Designing a minibinder around an exposed phenylalanine on an HPt domain

The residue that gives this site its character is a phenylalanine in a loop of the target, flanked by helices and open to contact from several binder side chains at once. The target is an HPt domain-containing protein from Sphingobacterium, and the binder is a 71-residue minibinder. HPt domains are best known for relaying phosphate through a histidine in bacterial signalling. All the structures and binding outcomes here were computed, not measured, and would need experiments to confirm them.

Target sequence: MSKYLYIQPDLIKNNMFGDDQMIKTFIGMYLTHCQTDFNNLSQAVEQQDLAEISSKAHHMKPTMAYIGAKELHVQFQVLETAARRGTDLALILPLFHDLKKQFNHVMMELDHFYSSLS

Starting binder sequence: SDDDSPYLNPLQKEIVELQYNFVKEKLKEAGLFDALDELIKRFKELIEDGATFKQFTEFLRSMWDKYLKNQ

Backbone model:
């Protein structure tokens, strides 16, 4: 039974030719880049810069596809769209907080998957 | 960045490089030197043509499937 709610390990494995060392290398690169990109989005939110929030959320969407994180992909899309439309920041912040919680869960699942490999 | 963008972001570049080096080393280990020459030539052409991430990864998958998948 799968222990993974948000990522799709079989997708990752297939993309890495079924090789455990390639999967580990990929996850290491992915965690580094994803954290950097998320920090950039967090900074845009902190600066209340709607154009940058939209841009940085847009950038995160393809990143979710590499790991099959469909729900998180939807959440980045919702945030991007809200920011692009000039939605009141008071409505943006809860969206970002919920997204951040799921992002942290996805990072934990990737860590667990990494640890499960030989 | 779009999935179909004609440029590679830093993560995409690292993924393509990782996959390329893996397929290259597996072809060398298998002694499949004609396939190795094909890989190197075609990969260089993709770079010169400004290939997308999808084009790189589909090419590398095709080389894996053709020569290595069932070894």
């Amino acid at each position: 039974m799968s222990k993974y709610l948000y990522i799709q390990p079989d997708l990752i494995k297939n993309n890495m030719f079924g090789d455990d060392q390639m999967i580990k290398t990929f996850i290491g690169m992915y965690l580094t880049h994803c954290q950097t990109d998320f920090n950039n989005l967090s900074q845009a939110v902190e600066q209340q810069d709607l154009a940058e929030i939209s841009s940085k959320a847009h950038h995160m969407k393809p990143t979710m596809a590499y790991i099959g994180a469909k729900e998180l992909h939807v959440q980045f899309q919702v945030l991007e769209t809200a920011a692009r439309r000039g939605t009141d920041l008071a409505l943006i912040l809860p969206l970002f907080h919920d997204l951040k919680k799921q992002f942290n869960h996805v990072m934990m699942e990737l860590d667990h998957f990494y640890s499960s490999l030989s | 960045s779009d999935d179909d963008s004609p440029y590679l972001n830093p993560l995409q570049k690292e993924i393509v490089e990782l996959q390329y080096n893996f397929v290259k080393e597996k072809l060398k280990e298998a002694g499949l030197f004609d396939a190795l020459d094909e890989l190197i030539k075609r990969f260089k052409e993709l770079i010169e043509d400004g290939a997308t991430f999808k084009q790189f990864t589909e090419f590398l998958r095709s080389m894996w499937d053709k020569y290595l998948k069932n070894q």

That phenylalanine is Phe17 of the target. In the starting model, binder residues Gln19, Phe22, Val23, Arg61 and Trp64 all touched it. Further along binder helix 1, Leu11, Glu14, Ile15 and Leu18 lay over a mostly nonpolar stretch of target helix that included Phe26, Met29 and Tyr30. This design served as the first template, and each variant was compared with the template of its moment.

The first variant carried p.Gln12Glu and p.Phe22Asn, both on binder helix 1. Gln12 had no lasting contact with the target, while Phe22 sat against target Phe17, Asp19 and Met22. The paired change was predicted to hurt binding, so the template stayed. Glu12 gained a hydrogen bond to target Tyr66, but Asn22 kept only Met22. The likely reason is that a small polar side chain gave up nonpolar contact that one new hydrogen bond did not repay.

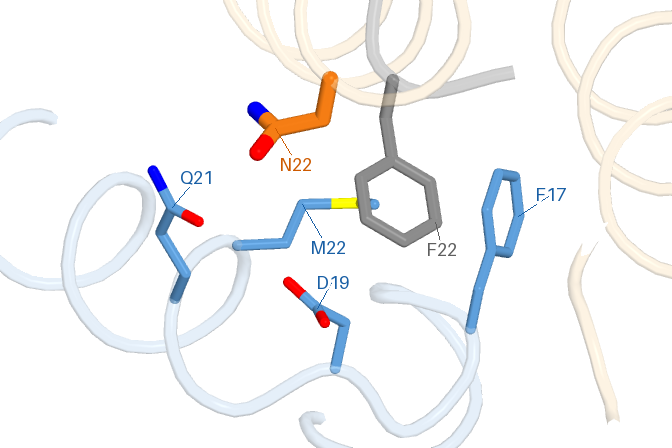
Close-up of p.Phe22Asn near target Phe17, Asp19, Gln21 and Met22, with the old side chain gray, the new one orange and the target's residues blue. These views use one predicted model apiece and draw its polar contacts as dashes; the description keeps to bonds found in a majority of the models.

Next came p.Asp2Glu, p.Asn9Leu and p.Leu11Asn. Asp2 grazed target His58 from the binder's N-terminal loop, Asn9 touched His59, and Leu11 on helix 1 was set among Met29, Tyr30, His33 and Thr63. Given these swaps, the model expected diminished binding, and the template was kept. Glu2 and Leu9 held their histidine neighbors, but Asn11 was left with just a hydrogen bond to Thr63. Losing a nonpolar side chain at position 11 probably mattered, though the three swaps were not separated.

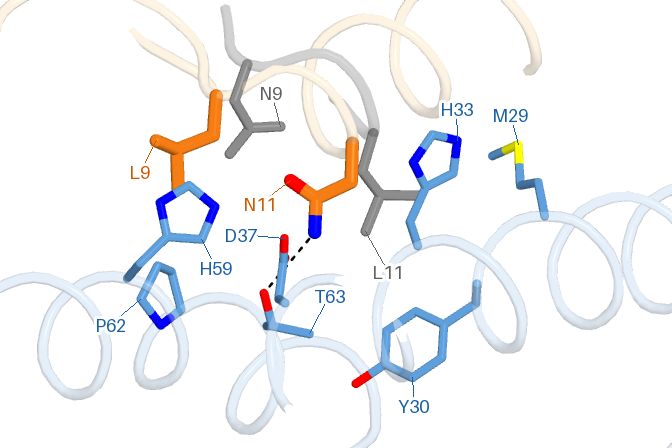
Close-up of p.Leu11Asn and p.Asn9Leu near target Met29, Tyr30, His33, Asp37, His59, Pro62 and Thr63.

Another variant combined p.Asp2Lys, p.Asp3Thr and p.Phe53Tyr. Asp2 made slight contact with His58, Asp3 touched Pro62, and Phe53 on helix 3 lay against Tyr66. The computed result was a binder about on par with the template, which was not replaced. Lys2 and Thr3 reached nothing lasting, while Tyr53 held on to Tyr66. One aromatic ring standing in for another may explain why position 53 tolerated its swap.

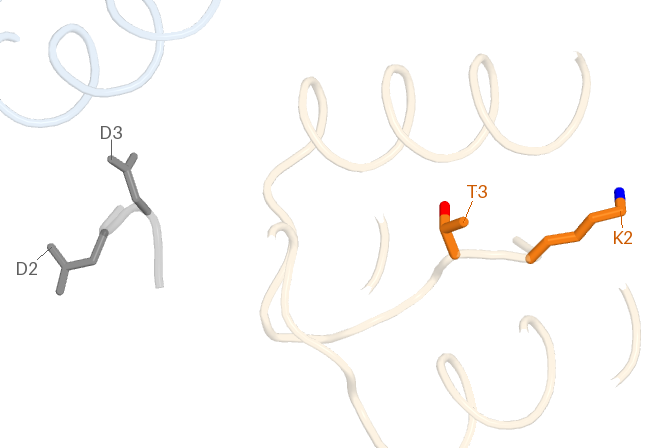
Close-up of p.Asp2Lys and p.Asp3Thr, with the old binder laid onto the new pose and no target residue close enough to be drawn.

The following variant brought p.Gln12Trp, p.Leu18Thr and p.Trp64Ile. Gln12 was still without a partner, Leu18 on helix 1 touched Met22, Thr25 and Phe26, and Trp64 on helix 3 covered Phe17. Predicted recognition of the target was essentially intact, and the template stood. Trp12 now met Pro62, Thr63 and Tyr66, Thr18 kept only Met22, and Ile64 still reached Phe17. New aromatic contact at 12 may have offset what the smaller Thr18 lost, but nothing here isolates that.

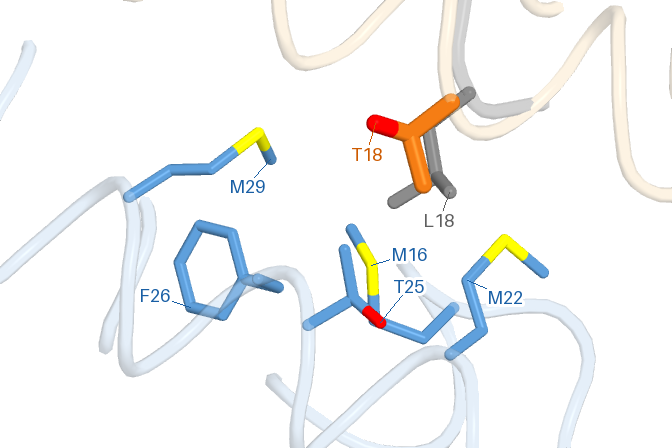
Close-up of p.Leu18Thr near target Met16, Met22, Thr25, Phe26 and Met29.

Then came p.Asp3Asn, p.Val23Ala and p.Leu60Arg. Asp3 touched Pro62, Val23 on helix 1 lay against Phe17, and Leu60 on helix 3 only grazed Phe17. This set of changes was predicted to hurt binding badly, and it was not carried forward. Asn3 and Ala23 had no lasting contacts. Arg60 touched Phe17 and hydrogen-bonded to Asn15 and to the backbone of Asn14, but Arg61 lost its own bond to that backbone and its contact with Phe17. The new arginine seems to have replaced existing contacts more than it added to them.

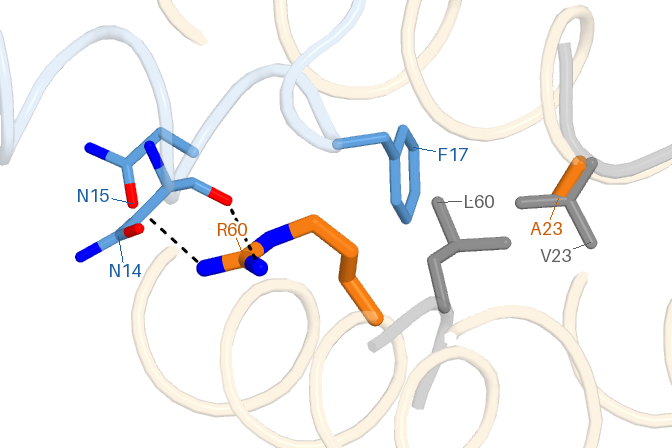
Close-up of p.Leu60Arg and p.Val23Ala near target Asn14, Asn15 and Phe17.

The next variant paired p.Ser1Leu with p.Trp64Leu. Ser1, at the N-terminus, brushed His58, and Trp64 covered Phe17. Given the pair, the model expected strongly diminished binding, so the template remained. Leu1 found no partner, while Leu64 still touched Phe17. Leucine is smaller than tryptophan and has no ring, but the contacts alone don't account for so large a drop.

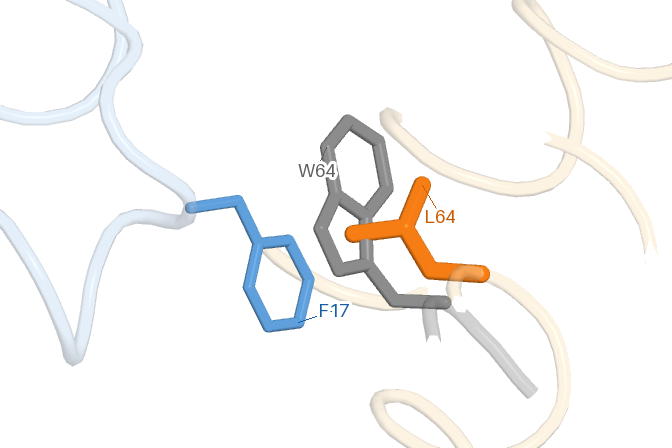
Close-up of p.Trp64Leu near target Phe17.

A further variant joined p.Asp3Phe and p.Gln12Met. Asp3 touched Pro62, and Gln12 had no settled contact. The computed binder was likely tighter than the template, and it became the new one. Phe3 made no lasting contact, whereas Met12 now reached Pro62. A nonpolar side chain near a proline is a plausible source of the gain, although Phe3 arrived with it and its share is unknown.

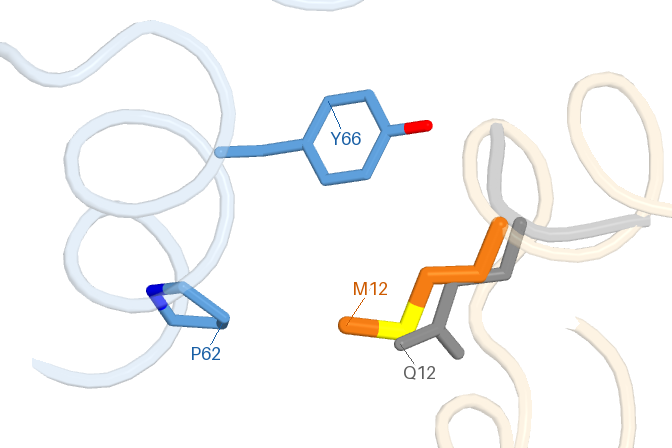
Close-up of p.Gln12Met near target Pro62 and Tyr66.

On that new template, p.Leu11Phe, p.Phe22Met and p.Trp64Ile were tried together. Leu11 touched Met29, Tyr30 and His33, Phe22 met Phe17, Asp19 and Met22, and Trp64 lay on Phe17. Predicted recognition of the target was poorer, and the template was kept. Phe11 gained Thr63 and Tyr66 but lost Met29. Met22 moved to Gln21, Met22 and Thr25 of the target, Ile64 kept Phe17, and binder Lys26 formed a salt bridge with Asp19. With so many contacts exchanged, the model gives no clear reason for the decline.

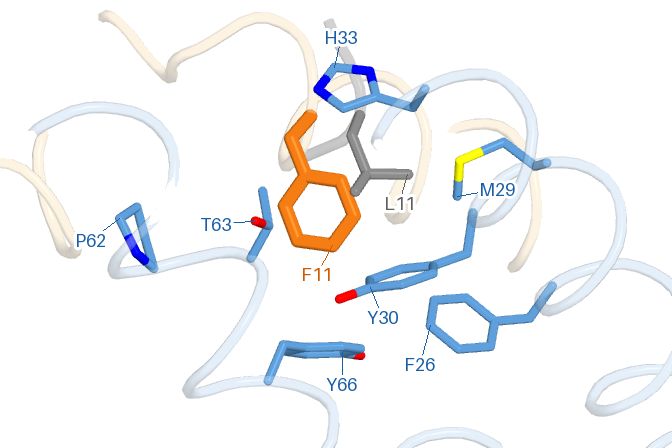
Close-up of p.Leu11Phe near target Phe26, Met29, Tyr30, His33, Pro62, Thr63 and Tyr66.

Next were p.Pro10Phe, p.Gln19Lys and p.Arg61Lys. Pro10 grazed His33. Gln19 touched Phe17 and hydrogen-bonded to the backbone of Asn15, and Arg61 did likewise with Phe17 and the backbone of Asn14. The combined change was predicted to be neutral for binding, so the template did not move. Phe10 settled on His33, and Lys19 kept its backbone bond and added one to Tyr66, while Lys61 only grazed Phe17. Gains near 10 and 19 may have balanced the loss at 61.

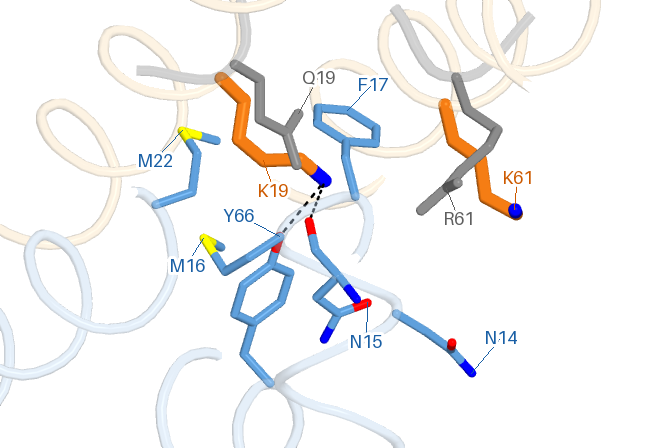
Close-up of p.Gln19Lys and p.Arg61Lys near target Asn14, Asn15, Met16, Phe17, Met22 and Tyr66.

The next variant held p.Met12Tyr, p.Leu18Val and p.Phe22Val, all on helix 1. Met12 touched Pro62, Leu18 met Met22, Thr25 and Phe26, and Phe22 lay against Phe17, Asp19 and Met22. Given these swaps, the model expected improved binding, and this variant became the template. Tyr12 only grazed Pro62. Val18 exchanged Met22 for Met29, and Val22 kept just Met22. Around them, Lys26 formed a salt bridge with Asp19, Leu60 reached Phe17, and Trp64 hydrogen-bonded to the backbone of Phe17. The pairing of opposite charges at Lys26 and Asp19 may have helped.

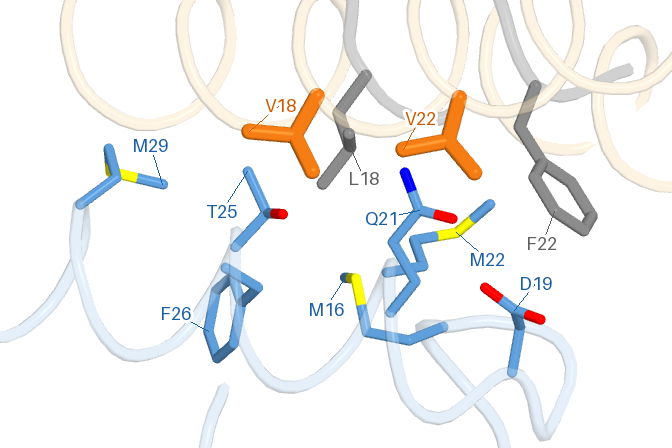
Close-up of p.Leu18Val and p.Phe22Val near target Met16, Asp19, Gln21, Met22, Thr25, Phe26 and Met29.

From there, p.Leu32Lys and p.Trp64Tyr were tested. Leu32, in a loop, touched nothing on the target. Trp64 now contacted Phe17, Asp19 and Met22 besides its backbone bond. The computed binder was likely on par with the template, which stayed in place. Lys32 remained without contact. Tyr64 lost Met22 and the backbone bond but gained a hydrogen bond to Asp19, perhaps a fair trade for a smaller aromatic residue.

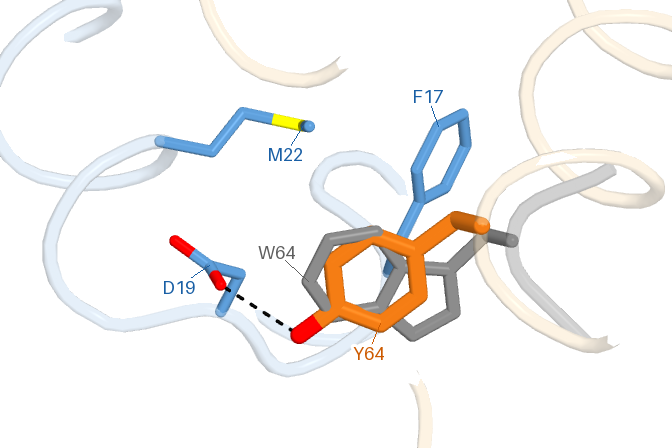
Close-up of p.Trp64Tyr near target Phe17, Asp19 and Met22.

Another variant kept p.Trp64Tyr and added p.Gln19Lys and p.Glu25Arg. Gln19 touched Phe17 and Met22 and bonded to the backbone of Asn15, Glu25 grazed Gln21, and Trp64 was as before. Predicted recognition of the target was poorer, and the template held. Lys19 kept its old contacts and added Met16 and a hydrogen bond to Tyr66. Arg25 still only grazed Gln21, and Tyr64 again bonded to Asp19. The contacts don't explain the loss.

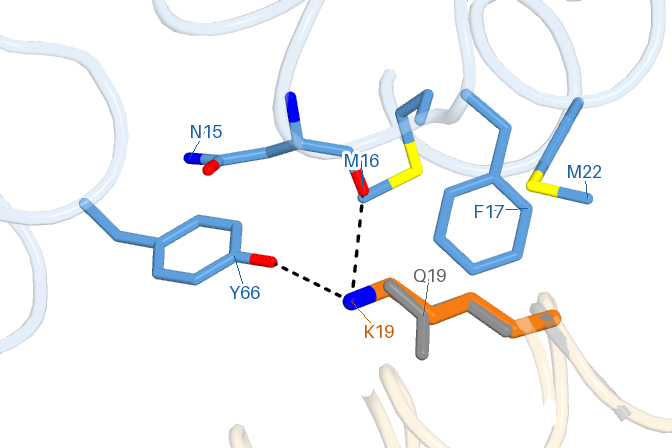
Close-up of p.Gln19Lys near target Asn15, Met16, Phe17, Met22 and Tyr66.

Then p.Leu11Lys was combined with p.Trp64Asn. Leu11 sat among Met29, Tyr30, His33 and Thr63, and Trp64 had its contacts around Phe17. The double change was predicted to hurt binding severely, so it was dropped. Lys11 formed a salt bridge with Asp37 but left all four former neighbors, and Asn64 kept only Phe17. Putting charged and polar groups where large nonpolar ones had been is the likely cause.

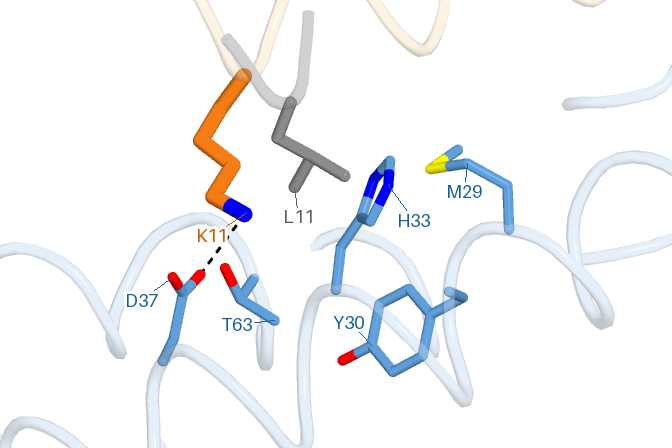
Close-up of p.Leu11Lys near target Met29, Tyr30, His33, Asp37 and Thr63.

The next variant made p.Val18Leu and p.Val22Phe, restoring the starting residues at both positions. Val18 touched Thr25, Phe26 and Met29, and Val22 touched Met22. Given the pair, the model expected diminished binding, and the valines stayed in the template. Leu18 and Phe22 actually touched more of the target, but the Lys26 salt bridge, the Leu60 contact and the Trp64 backbone bond disappeared. The bulkier pair may have cost more around it than it gained.

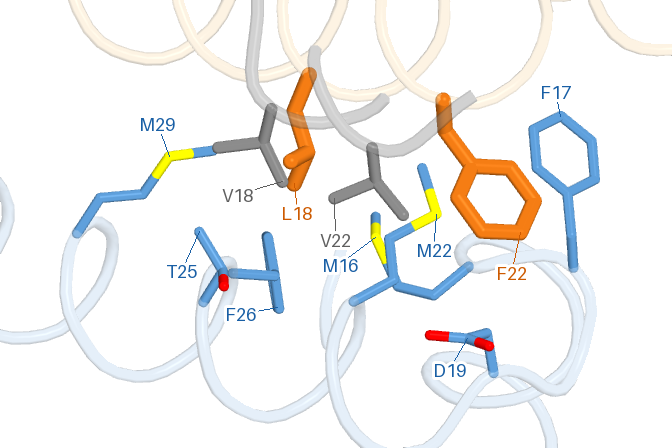
Close-up of p.Val18Leu and p.Val22Phe near target Met16, Phe17, Asp19, Met22, Thr25, Phe26 and Met29.

After that came p.Glu14Phe, p.Lys26Ala and p.Arg61Lys. Glu14 touched Met29 and hydrogen-bonded to His33, Lys26 held its salt bridge with Asp19, and Arg61 touched Phe17 and bonded to the backbone of Asn14. The computed binder was likely far looser than the template, which was retained. The whole pose shifted: Phe14 landed on Thr63 and Tyr66, Ala26 touched nothing, Lys61 kept only Phe17, and Leu11 lost Met29, Tyr30 and His33. Losing polar and charged partners probably contributed, but the shift prevents finer blame.

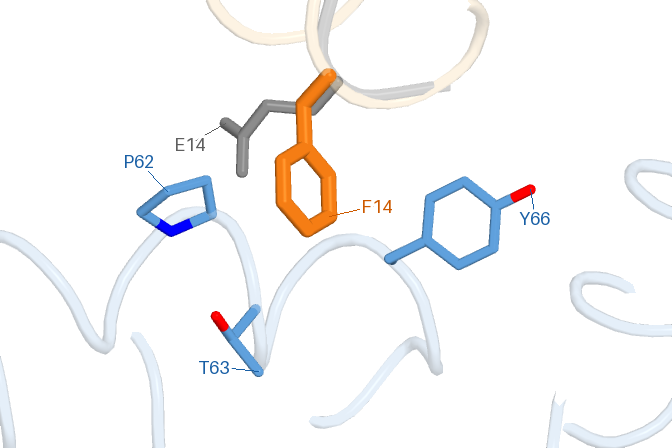
Close-up of p.Glu14Phe near target Pro62, Thr63 and Tyr66, with the old binder laid onto the new pose.

One more variant joined p.Gln19Lys and p.Val22Phe. Gln19 touched Phe17 and Met22 and bonded to the backbone of Asn15, while Val22 met Met22. Predicted recognition of the target was poorer, and the template was unchanged. Lys19 added a hydrogen bond to Tyr66 and Phe22 regained Phe17 and Asp19, yet the Lys26 salt bridge and the Leu60 contact were lost again. That loss of a charge pair is a reasonable suspect, not a proven one.

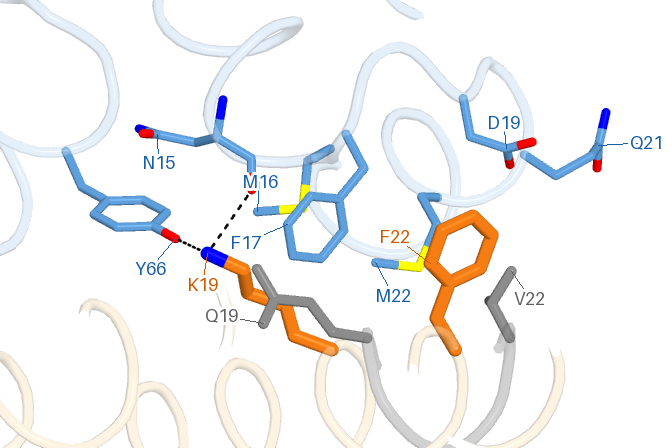
Close-up of p.Gln19Lys and p.Val22Phe near target Asn15, Met16, Phe17, Asp19, Gln21, Met22 and Tyr66.

The overall best was therefore the template set by the Tyr12, Val18 and Val22 variant. It differed from the start by p.Asp3Phe, p.Gln12Tyr, p.Leu18Val and p.Phe22Val, and was predicted to bind far better.

Best binder sequence: SDFDSPYLNPLYKEIVEVQYNVVKEKLKEAGLFDALDELIKRFKELIEDGATFKQFTEFLRSMWDKYLKNQ

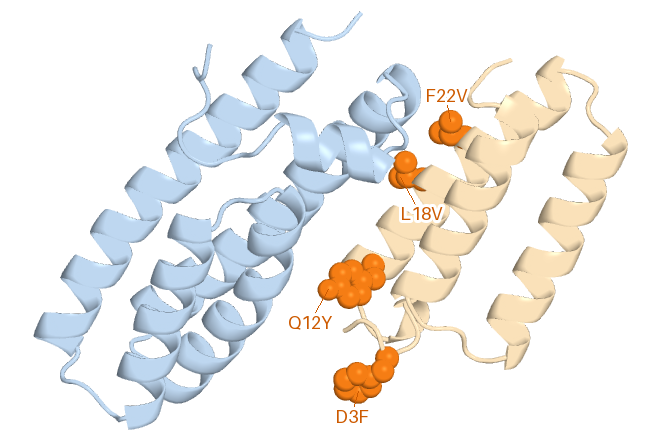
The whole final complex, with the target pale blue, the binder pale orange and the side chains that differ from the start as orange spheres.

As for what this target wants, the predictions favored a nonpolar helix 1 framed by a few well-placed polar groups. Position 11 favored leucine: asparagine, phenylalanine and lysine all came in losing sets. Position 22 favored valine over phenylalanine, asparagine and methionine, always in company with other swaps. Valine also served well at 18, although threonine was tolerated in one mixed set. At 12, methionine and tyrosine came with gains and tryptophan with no change, while glutamate came with a loss.

Around target Phe17, tryptophan at 64 was the safest choice. Tyrosine matched it once, isoleucine gave mixed results, and leucine and asparagine came with large losses. Gln19 and Arg61 are worth keeping for their bonds to the target's backbone, since lysine at either was neutral at best. Lys26 suits Asp19, and Glu14 suits His33, though each was replaced only once, in the same variant. The main things to avoid are polar or charged residues at 11, small polar ones at 22 or 64, and bulk at 22 that accompanies loss of the Lys26 salt bridge.